# Reshaping a nanobody against a bacterial tRNA methyltransferase

The target is a putative bacterial tRNA (cytidine(34)-2'-O)-methyltransferase.

Target sequence: MALNIALIQPQIPPNTGSIARLCVATDTPLHLIEPLGFSIADAEVRRAGLDYWDRLDLWVHPDWFAFRDAMNRGRCLYFSAKATESYLNAPYRSNSCLVFGSETEGMPLRILEKHPDQCFTIPMTGPVRSLNLANAVSIVLYEALRQTGRESAAGSQESASSGDLLQTPDS

Starting nanobody, numbered sequentially along the chain: QLQLVESGGGLVQAGGSMRLSCAASGFSLPLSMGWHRQAPGKQRELVAKIEGGSIKYDDSVKGRFTISRDNTKNTVYLQMNSLKVEDTAVYYCAALDKKGNIKKSYWGQGTQVTVSS

Backbone model:
Amino acid sequence: MALNIALIQPQIPPNTGSIARLCVATDTPLHLIEPLGFSIADAEVRRAGLDYWDRLDLWVHPDWFAFRDAMNRGRCLYFSAKATESYLNAPYRSNSCLVFGSETEGMPLRILEKHPDQCFTIPMTGPVRSLNLANAVSIVLYEALRQTGRESAAGSQESASSGDLLQTPDS
Amino acid sequence: QLQLVESGGGLVQAGGSMRLSCAASGFSLPLSMGWHRQAPGKQRELVAKIEGGSIKYDDSVKGRFTISRDNTKNTVYLQMNSLKVEDTAVYYCAALDKKGNIKKSYWGQGTQVTVSS
Repeated sequence: MALNIALIQPQIPPNTGSIARLCVATDTPLHLIEPLGFSIADAEVRRAGLDYWDRLDLWVHPDWFAFRDAMNRGRCLYFSAKATESYLNAPYRSNSCLVFGSETEGMPLRILEKHPDQCFTIPMTGPVRSLNLANAVSIVLYEALRQTGRESAAGSQESASSGDLLQTPDS
Repeated sequence: QLQLVESGGGLVQAGGSMRLSCAASGFSLPLSMGWHRQAPGKQRELVAKIEGGSIKYDDSVKGRFTISRDNTKNTVYLQMNSLKVEDTAVYYCAALDKKGNIKKSYWGQGTQVTVSS
């Protein structure tokens, strides 16, 4: 079973590139929900010169509904500067999908309204209104790994080869 | 180039039966295929899907609907029996395909199913 990352309509290639590298480093499937602000056609991706794209477990969905079909609906946690509950208090599970909005529009209001008890924020004490998308993903992913990895390690206690892999086919 | 084409929808009386078909053209062998529906004023919901050897049904259709897949034709079928007025919806075919390391989901344009009392 594995954590998953989902990006709703990402617009900025360097952010998605950083997140993709993070996902490869953590064996985390990455979901992109179209429309994107860039092309992921092989030529565009490979011109970035990053061979980790071939190792990325990458999922591309034409819209929100297609993503929900690919993902078990009960496992999504939504992260937005507009939410009030801290990301530290999210109910992370080893198969959770961590969902983030776009750089330009953030989390769609419809999702915030439909799932108010599954929306969380990264608290900020400084004078910025939101974090860079790649930074937000990194913070939330590693907190989720900390909570589920400690939970998994405490439960198993025998190995680091634990299956924290989650794919839609294996849900 | 890649297409999902639904057929078989229409009008049927409650208690009747109907079979939907979805042909996947341009795909070599999709990882999964299935059916979703959207009733008027409702959100789209999963009805049934086949993924590998596994089949999943929504609880509201279990026992009445049967999904099957012909891999040689890349076609998925939905046999709908004991139809209820509540089954009235646009039915969408969906497929999950893999090219290289990239998995991509696809949707058809939908076919209307209307169940009259």

Every structure and outcome here is a computational prediction, and none has been tested in the lab.

## Round 1: p.Asn101Gln

Asn101, in the nanobody's CDR3 loop, hydrogen-bonds to the backbone of target Trp53 and Leu56 and rests against Asp54. Lengthening it to glutamine is predicted to diminish binding, so asparagine stays.

The variant cannot be placed reliably on the target. Glutamine offers the same amide, but its extra carbon may carry that group past its backbone partners.

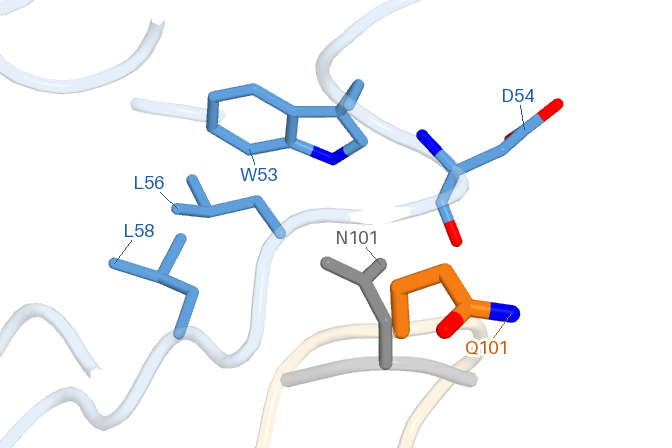
Close-up of p.Asn101Gln, with the old side chain gray, the new one orange, and target Trp53, Asp54, Leu56 and Leu58 blue. Each close-up shows one of several predicted models, with close polar atoms joined by dashes; a bond that most other predictions lack is treated as absent in the text.

## Round 2: p.Lys104Val

Lys104 in CDR3 forms a salt bridge with target Glu34 and lies against Val60. With valine here, the design scores below the starting nanobody and is set aside.

No dependable binding arrangement emerges. Short, uncharged valine cannot form a salt bridge, which probably accounts for the loss.

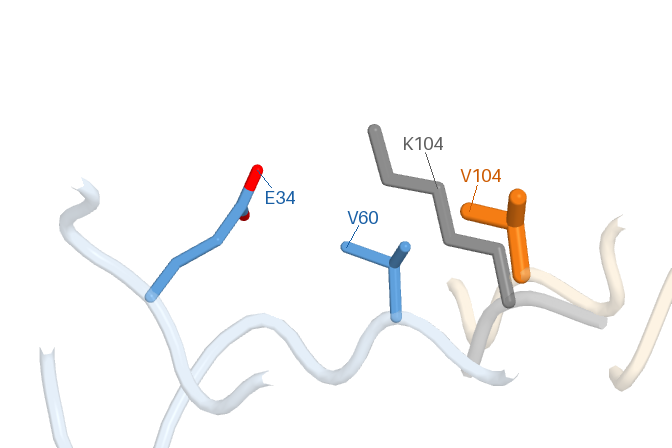
The p.Lys104Val mutation beside target Glu34 and Val60.

## Round 3: p.Lys103Trp

Next door, Lys103 pairs its charge with target Asp57, leans on Trp59, and makes backbone-to-backbone hydrogen bonds with Leu58 and Val60. Tryptophan is predicted to diminish binding, and the start remains the best design so far.

The resulting complex is too uncertain to read. The ring gives up the charge and may also crowd the paired backbones.

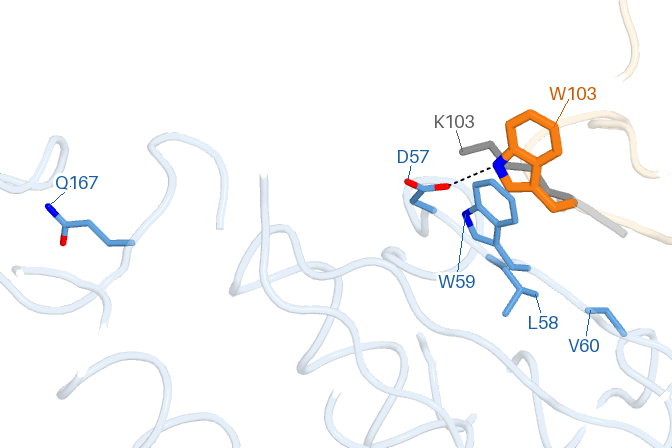
The p.Lys103Trp mutation with target Asp57, Leu58, Trp59, Val60 and Gln167.

## Round 4: p.Lys104Arg

Binder Lys104, the partner of target Glu34 and Val60, now becomes arginine. This variant scores above the start and becomes the best design so far.

Arg104 keeps both contacts while the nanobody shifts on the target. Its broad, charged guanidinium group may meet the Glu34 carboxylate at a better angle.

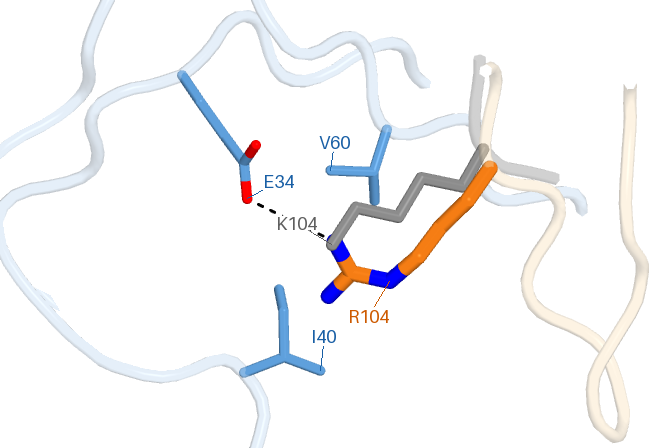
The p.Lys104Arg mutation near target Glu34, Ile40 and Val60.

## Round 5: p.Ser105Tyr

Ser105 in CDR3 pairs its backbone with target Val60 and hydrogen-bonds to His61. Swapping in tyrosine is predicted to diminish binding, so serine is retained.

Tyr105 touches target Ala70 but makes neither hydrogen bond. The ring seems too large to let this position sit close to the target strand.

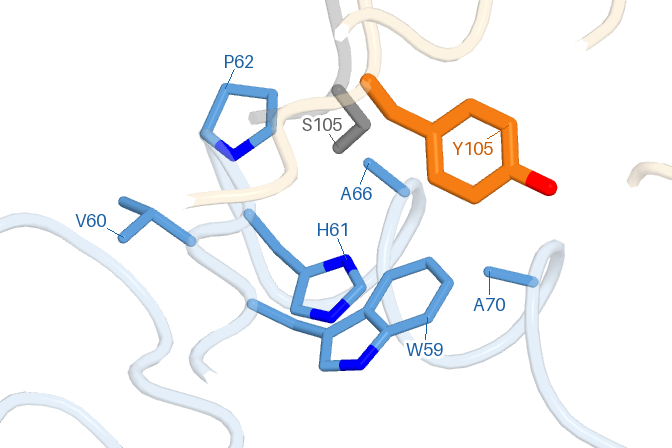
The p.Ser105Tyr mutation among target Trp59, Val60, His61, Pro62, Ala66 and Ala70.

## Round 6: p.Arg104Asn

Asparagine replaces binder Arg104, which bridges to target Glu34 and rests on Val60. The result scores below the best design so far, and arginine stays.

There is no trustworthy placement to inspect. Together with the valine result, this suggests that the position needs reach and positive charge, and that polarity alone is not enough.

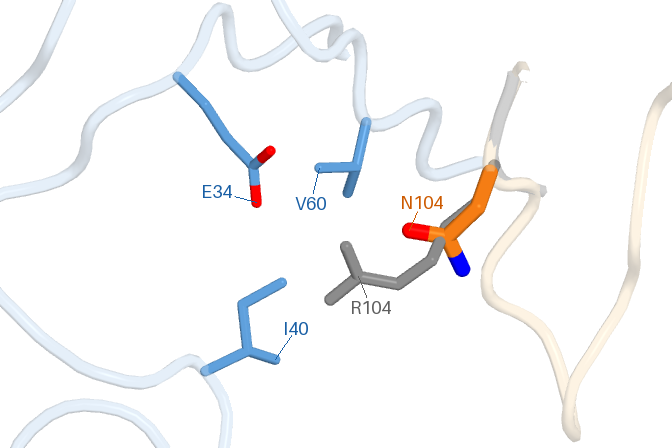
The p.Arg104Asn mutation with target Glu34, Ile40 and Val60.

## Round 7: p.Lys56Asp

The binder's Lys56, in CDR2, has no consistent contact with the target. Reversing its charge is predicted to boost binding, and the mutation is carried forward alongside Arg104.

Asp56 has no consistent partner either, but the nanobody repositions. New hydrogen bonds join framework His36 to target Asp69, framework Trp107 to target Asp63, and the backbones of binder Asn101 and target Leu58. Meanwhile, binder Arg44 and Trp107 let go of Asp69, costing Arg44 a salt bridge. The benefit appears indirect, and the contacts do not reveal what drives the shift.

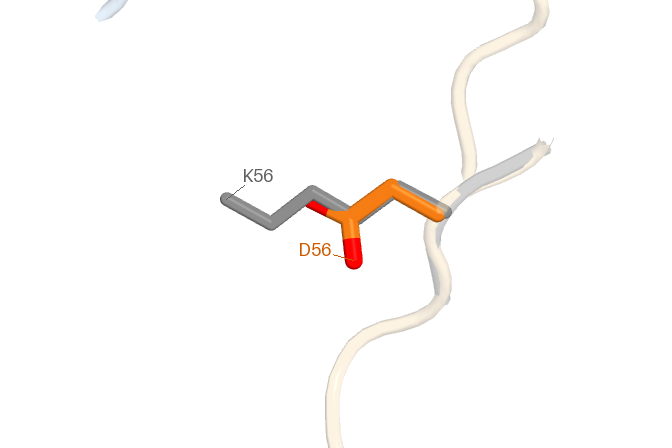
The p.Lys56Asp mutation, with the old binder overlaid on the new pose and no target residue near enough to draw.

## Round 8: p.Glu51Ala

Glu51 in CDR2 touches target Pro169 in the starting complex but has no stable partner in the best design so far. Trimming it to alanine leaves predicted binding about the same, and glutamate is kept.

Ala51 also lacks a stable contact, so this side chain probably matters little in the current arrangement.

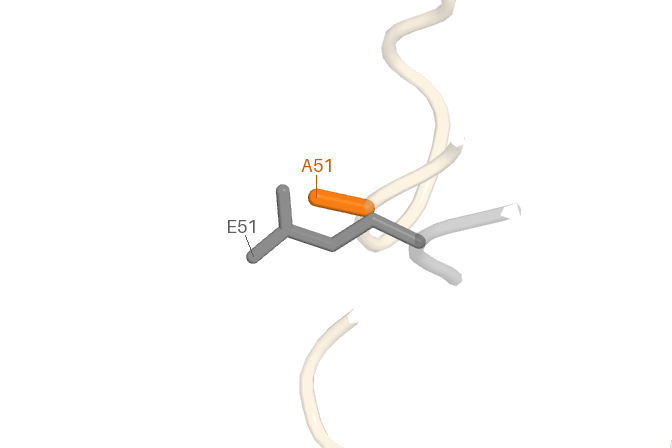
The p.Glu51Ala mutation, with no target residue close enough to show.

## Round 9: p.Tyr106Thr

Tyr106 sits in CDR3 without a lasting hold on the target. The threonine variant scores above the best design so far and takes its place.

Thr106 only grazes target Pro62, while binder Ile102 gains a contact with target Ile40. Removing the bulky ring may let the loop settle more snugly.

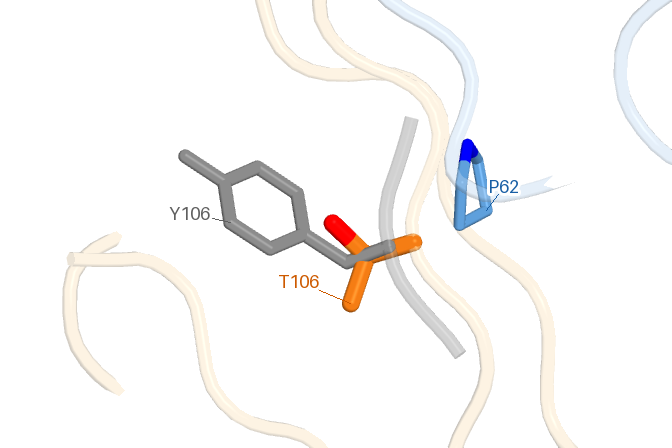
The p.Tyr106Thr mutation next to target Pro62.

## Round 10: p.Lys103Arg

Arginine takes the place of binder Lys103, which engages target Asp57, Trp59 and the backbone of Leu58 and Val60. The two designs score about level, so lysine stays.

Arg103 reproduces all of these contacts, suggesting that either long, positive side chain suits the site.

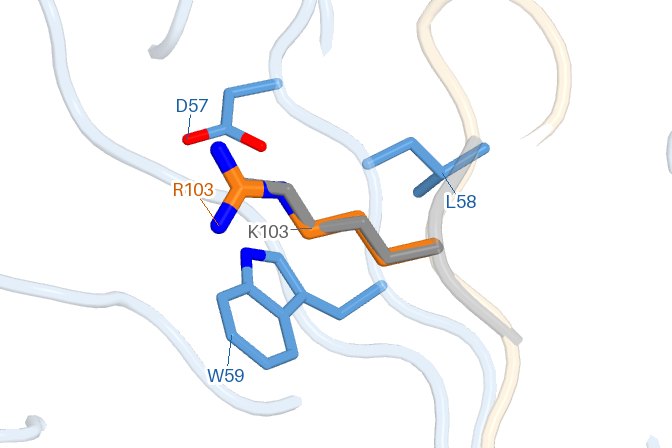
The p.Lys103Arg mutation beside target Asp57, Leu58 and Trp59.

## Round 11: p.Lys103Ser

The same lysine, with its salt bridge to target Asp57 and its chain along Trp59, is shortened to serine. This is predicted to diminish binding sharply and is not adopted.

The nanobody finds no convincing position. Serine could in principle make the same backbone bonds, so the side chain's charge and length probably help hold that pairing together.

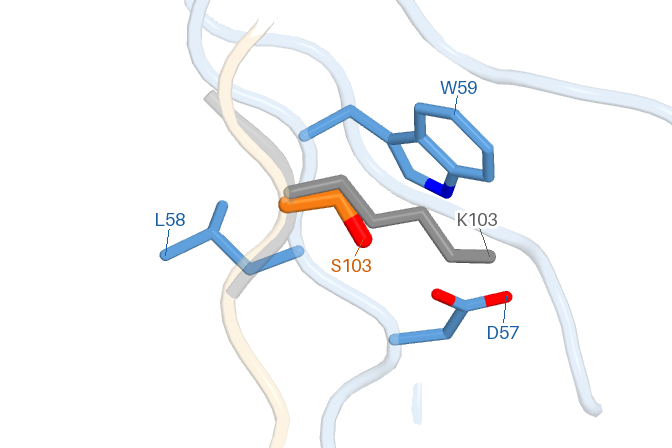
The p.Lys103Ser mutation beside target Asp57, Leu58 and Trp59.

## Round 12: p.Leu96Trp

Leu96, near the beginning of CDR3, sits against target Trp59. Enlarged to tryptophan, it gives a variant that scores far below the best design so far, and leucine remains.

Trp96 touches more of the target, reaching Trp59, Val60, His61 and Ala70. However, binder Asn101, Ser105 and Trp107 lose their hydrogen bonds to target Leu58, His61 and Asp63, respectively. The ring likely acts as a wedge, gaining contact at its neighbors' expense.

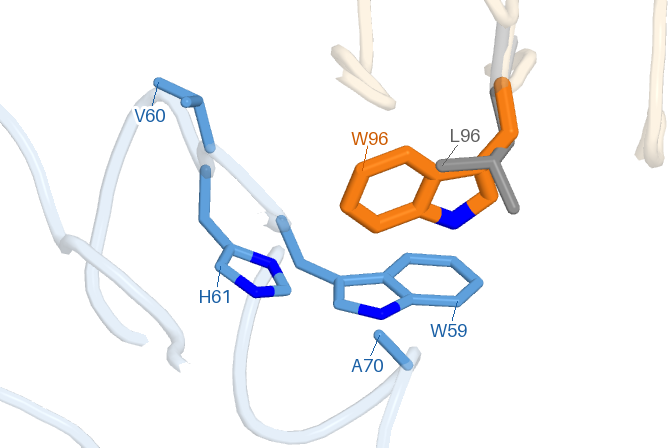
The p.Leu96Trp mutation with target Trp59, Val60, His61 and Ala70.

## Round 13: p.Ile102Trp

Ile102 in CDR3 nestles against the hydrophobic target residues Ile40 and Leu58. Tryptophan here is predicted to diminish binding greatly, so it is dropped.

The modelled complex is too doubtful to assign contacts. A patch that fits isoleucine plausibly has no room for a rigid double ring.

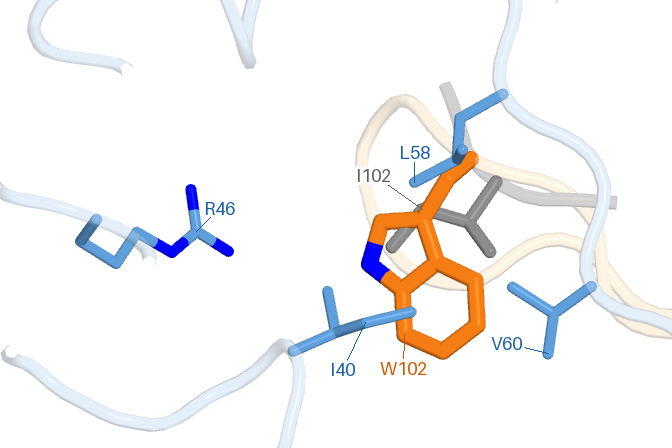
The p.Ile102Trp mutation among target Ile40, Arg46, Leu58 and Val60.

## Round 14: p.Asn101Thr

Binder Asn101 now hydrogen-bonds to the backbone of target Trp53, Leu56 and Leu58, and touches Asp54. Threonine scores far below asparagine and is not kept.

Only the Asp54 contact survives, and binder Ile102 also loses target Ile40. Since glutamine fares poorly too, the site seems to need an amide at just the reach of asparagine.

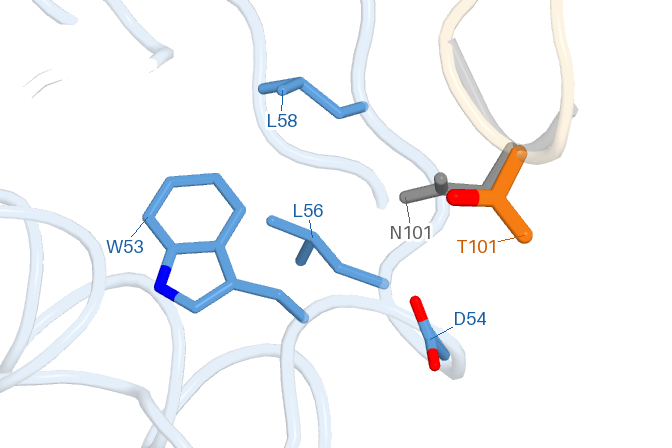
The p.Asn101Thr mutation with target Trp53, Asp54, Leu56 and Leu58.

## Round 15: p.Arg104Lys

Binder Arg104, still against target Glu34 and Val60, returns to lysine with Asp56 and Thr106 in place. The reversal is predicted to diminish binding, so arginine is retained.

Lys104 keeps both partners, but binder Ile102 parts from target Ile40. Arginine's advantage may therefore include steadying the nearby packing.

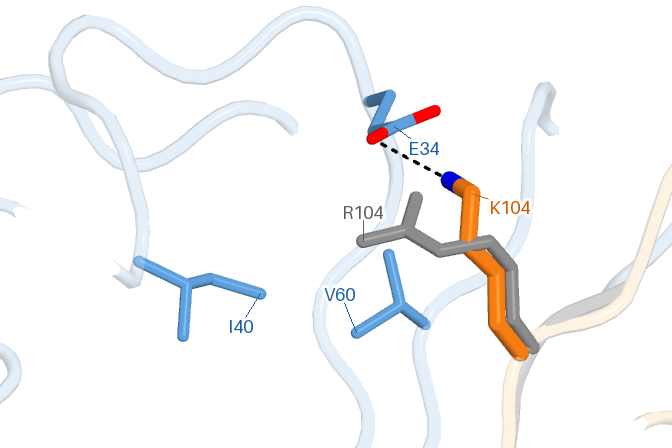
The p.Arg104Lys mutation near target Glu34, Ile40 and Val60.

## Round 16: p.Ile102Asp

Aspartate replaces binder Ile102, which contacts target Ile40 and Leu58. The variant scores far below the best design so far, leaving isoleucine in place.

No reliable complex is predicted. Pressing a carboxylate against hydrophobic side chains would strip away its water without supplying a partner, a likely reason for the drop.

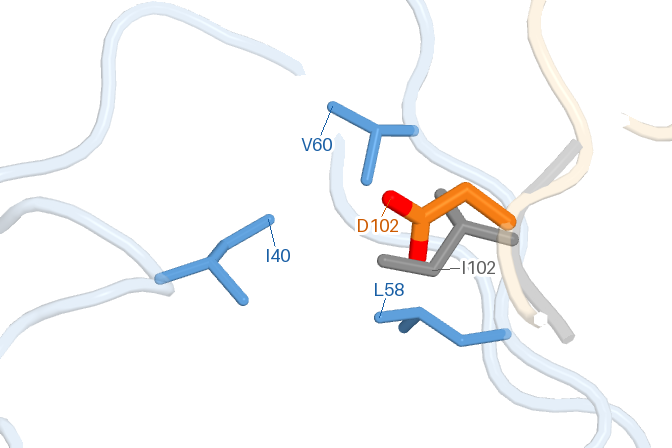
The p.Ile102Asp mutation with target Ile40, Leu58 and Val60.

## What this target wants from a binder

The best design overall carries p.Lys56Asp, p.Lys104Arg and p.Tyr106Thr. It scores far above the start, and its interface is predicted with moderate confidence.

Its sequence: QLQLVESGGGLVQAGGSMRLSCAASGFSLPLSMGWHRQAPGKQRELVAKIEGGSIDYDDSVKGRFTISRDNTKNTVYLQMNSLKVEDTAVYYCAALDKKGNIKRSTWGQGTQVTVSS

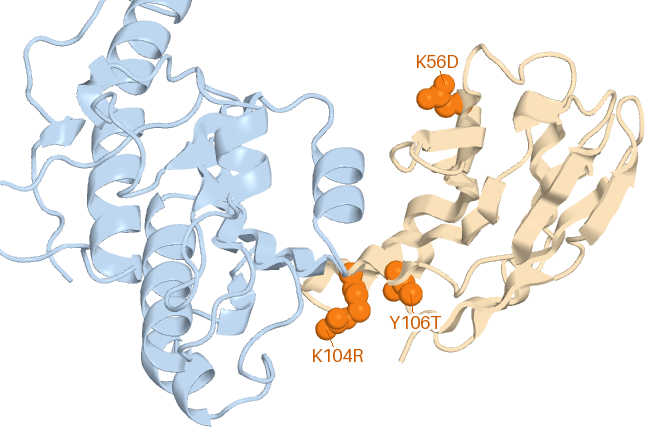
The whole final complex, with the target pale blue, the binder pale orange, and side chains that differ from the start as orange spheres.

The predictions favor a CDR3 that runs along the target strand from Leu58 to His61, held by backbone hydrogen bonds from binder positions 101, 103 and 105. They prefer asparagine at 101 for the backbone of target Trp53 and Leu56, and a medium-sized hydrophobic residue, isoleucine, at 102 for target Ile40 and Leu58. Long, positive side chains suit the next two positions: lysine or arginine at 103 for target Asp57, and preferably arginine at 104 for target Glu34. A small serine at 105 serves target His61.

Around this core, binder Leu96 meets target Trp59. Framework His36 bonds to target Asp69, and framework Trp107 covers target Pro62, Asp63, Phe65 and Ala66, though neither framework position is varied here. Binder Asp56 and Thr106 are also favored, apparently through indirect effects.

The predictions argue against large aromatic rings at binder positions 96, 102, 103 and 105, a negative charge at 102, loss of the positive charge at 103 or 104, and changes to the amide or its reach at 101.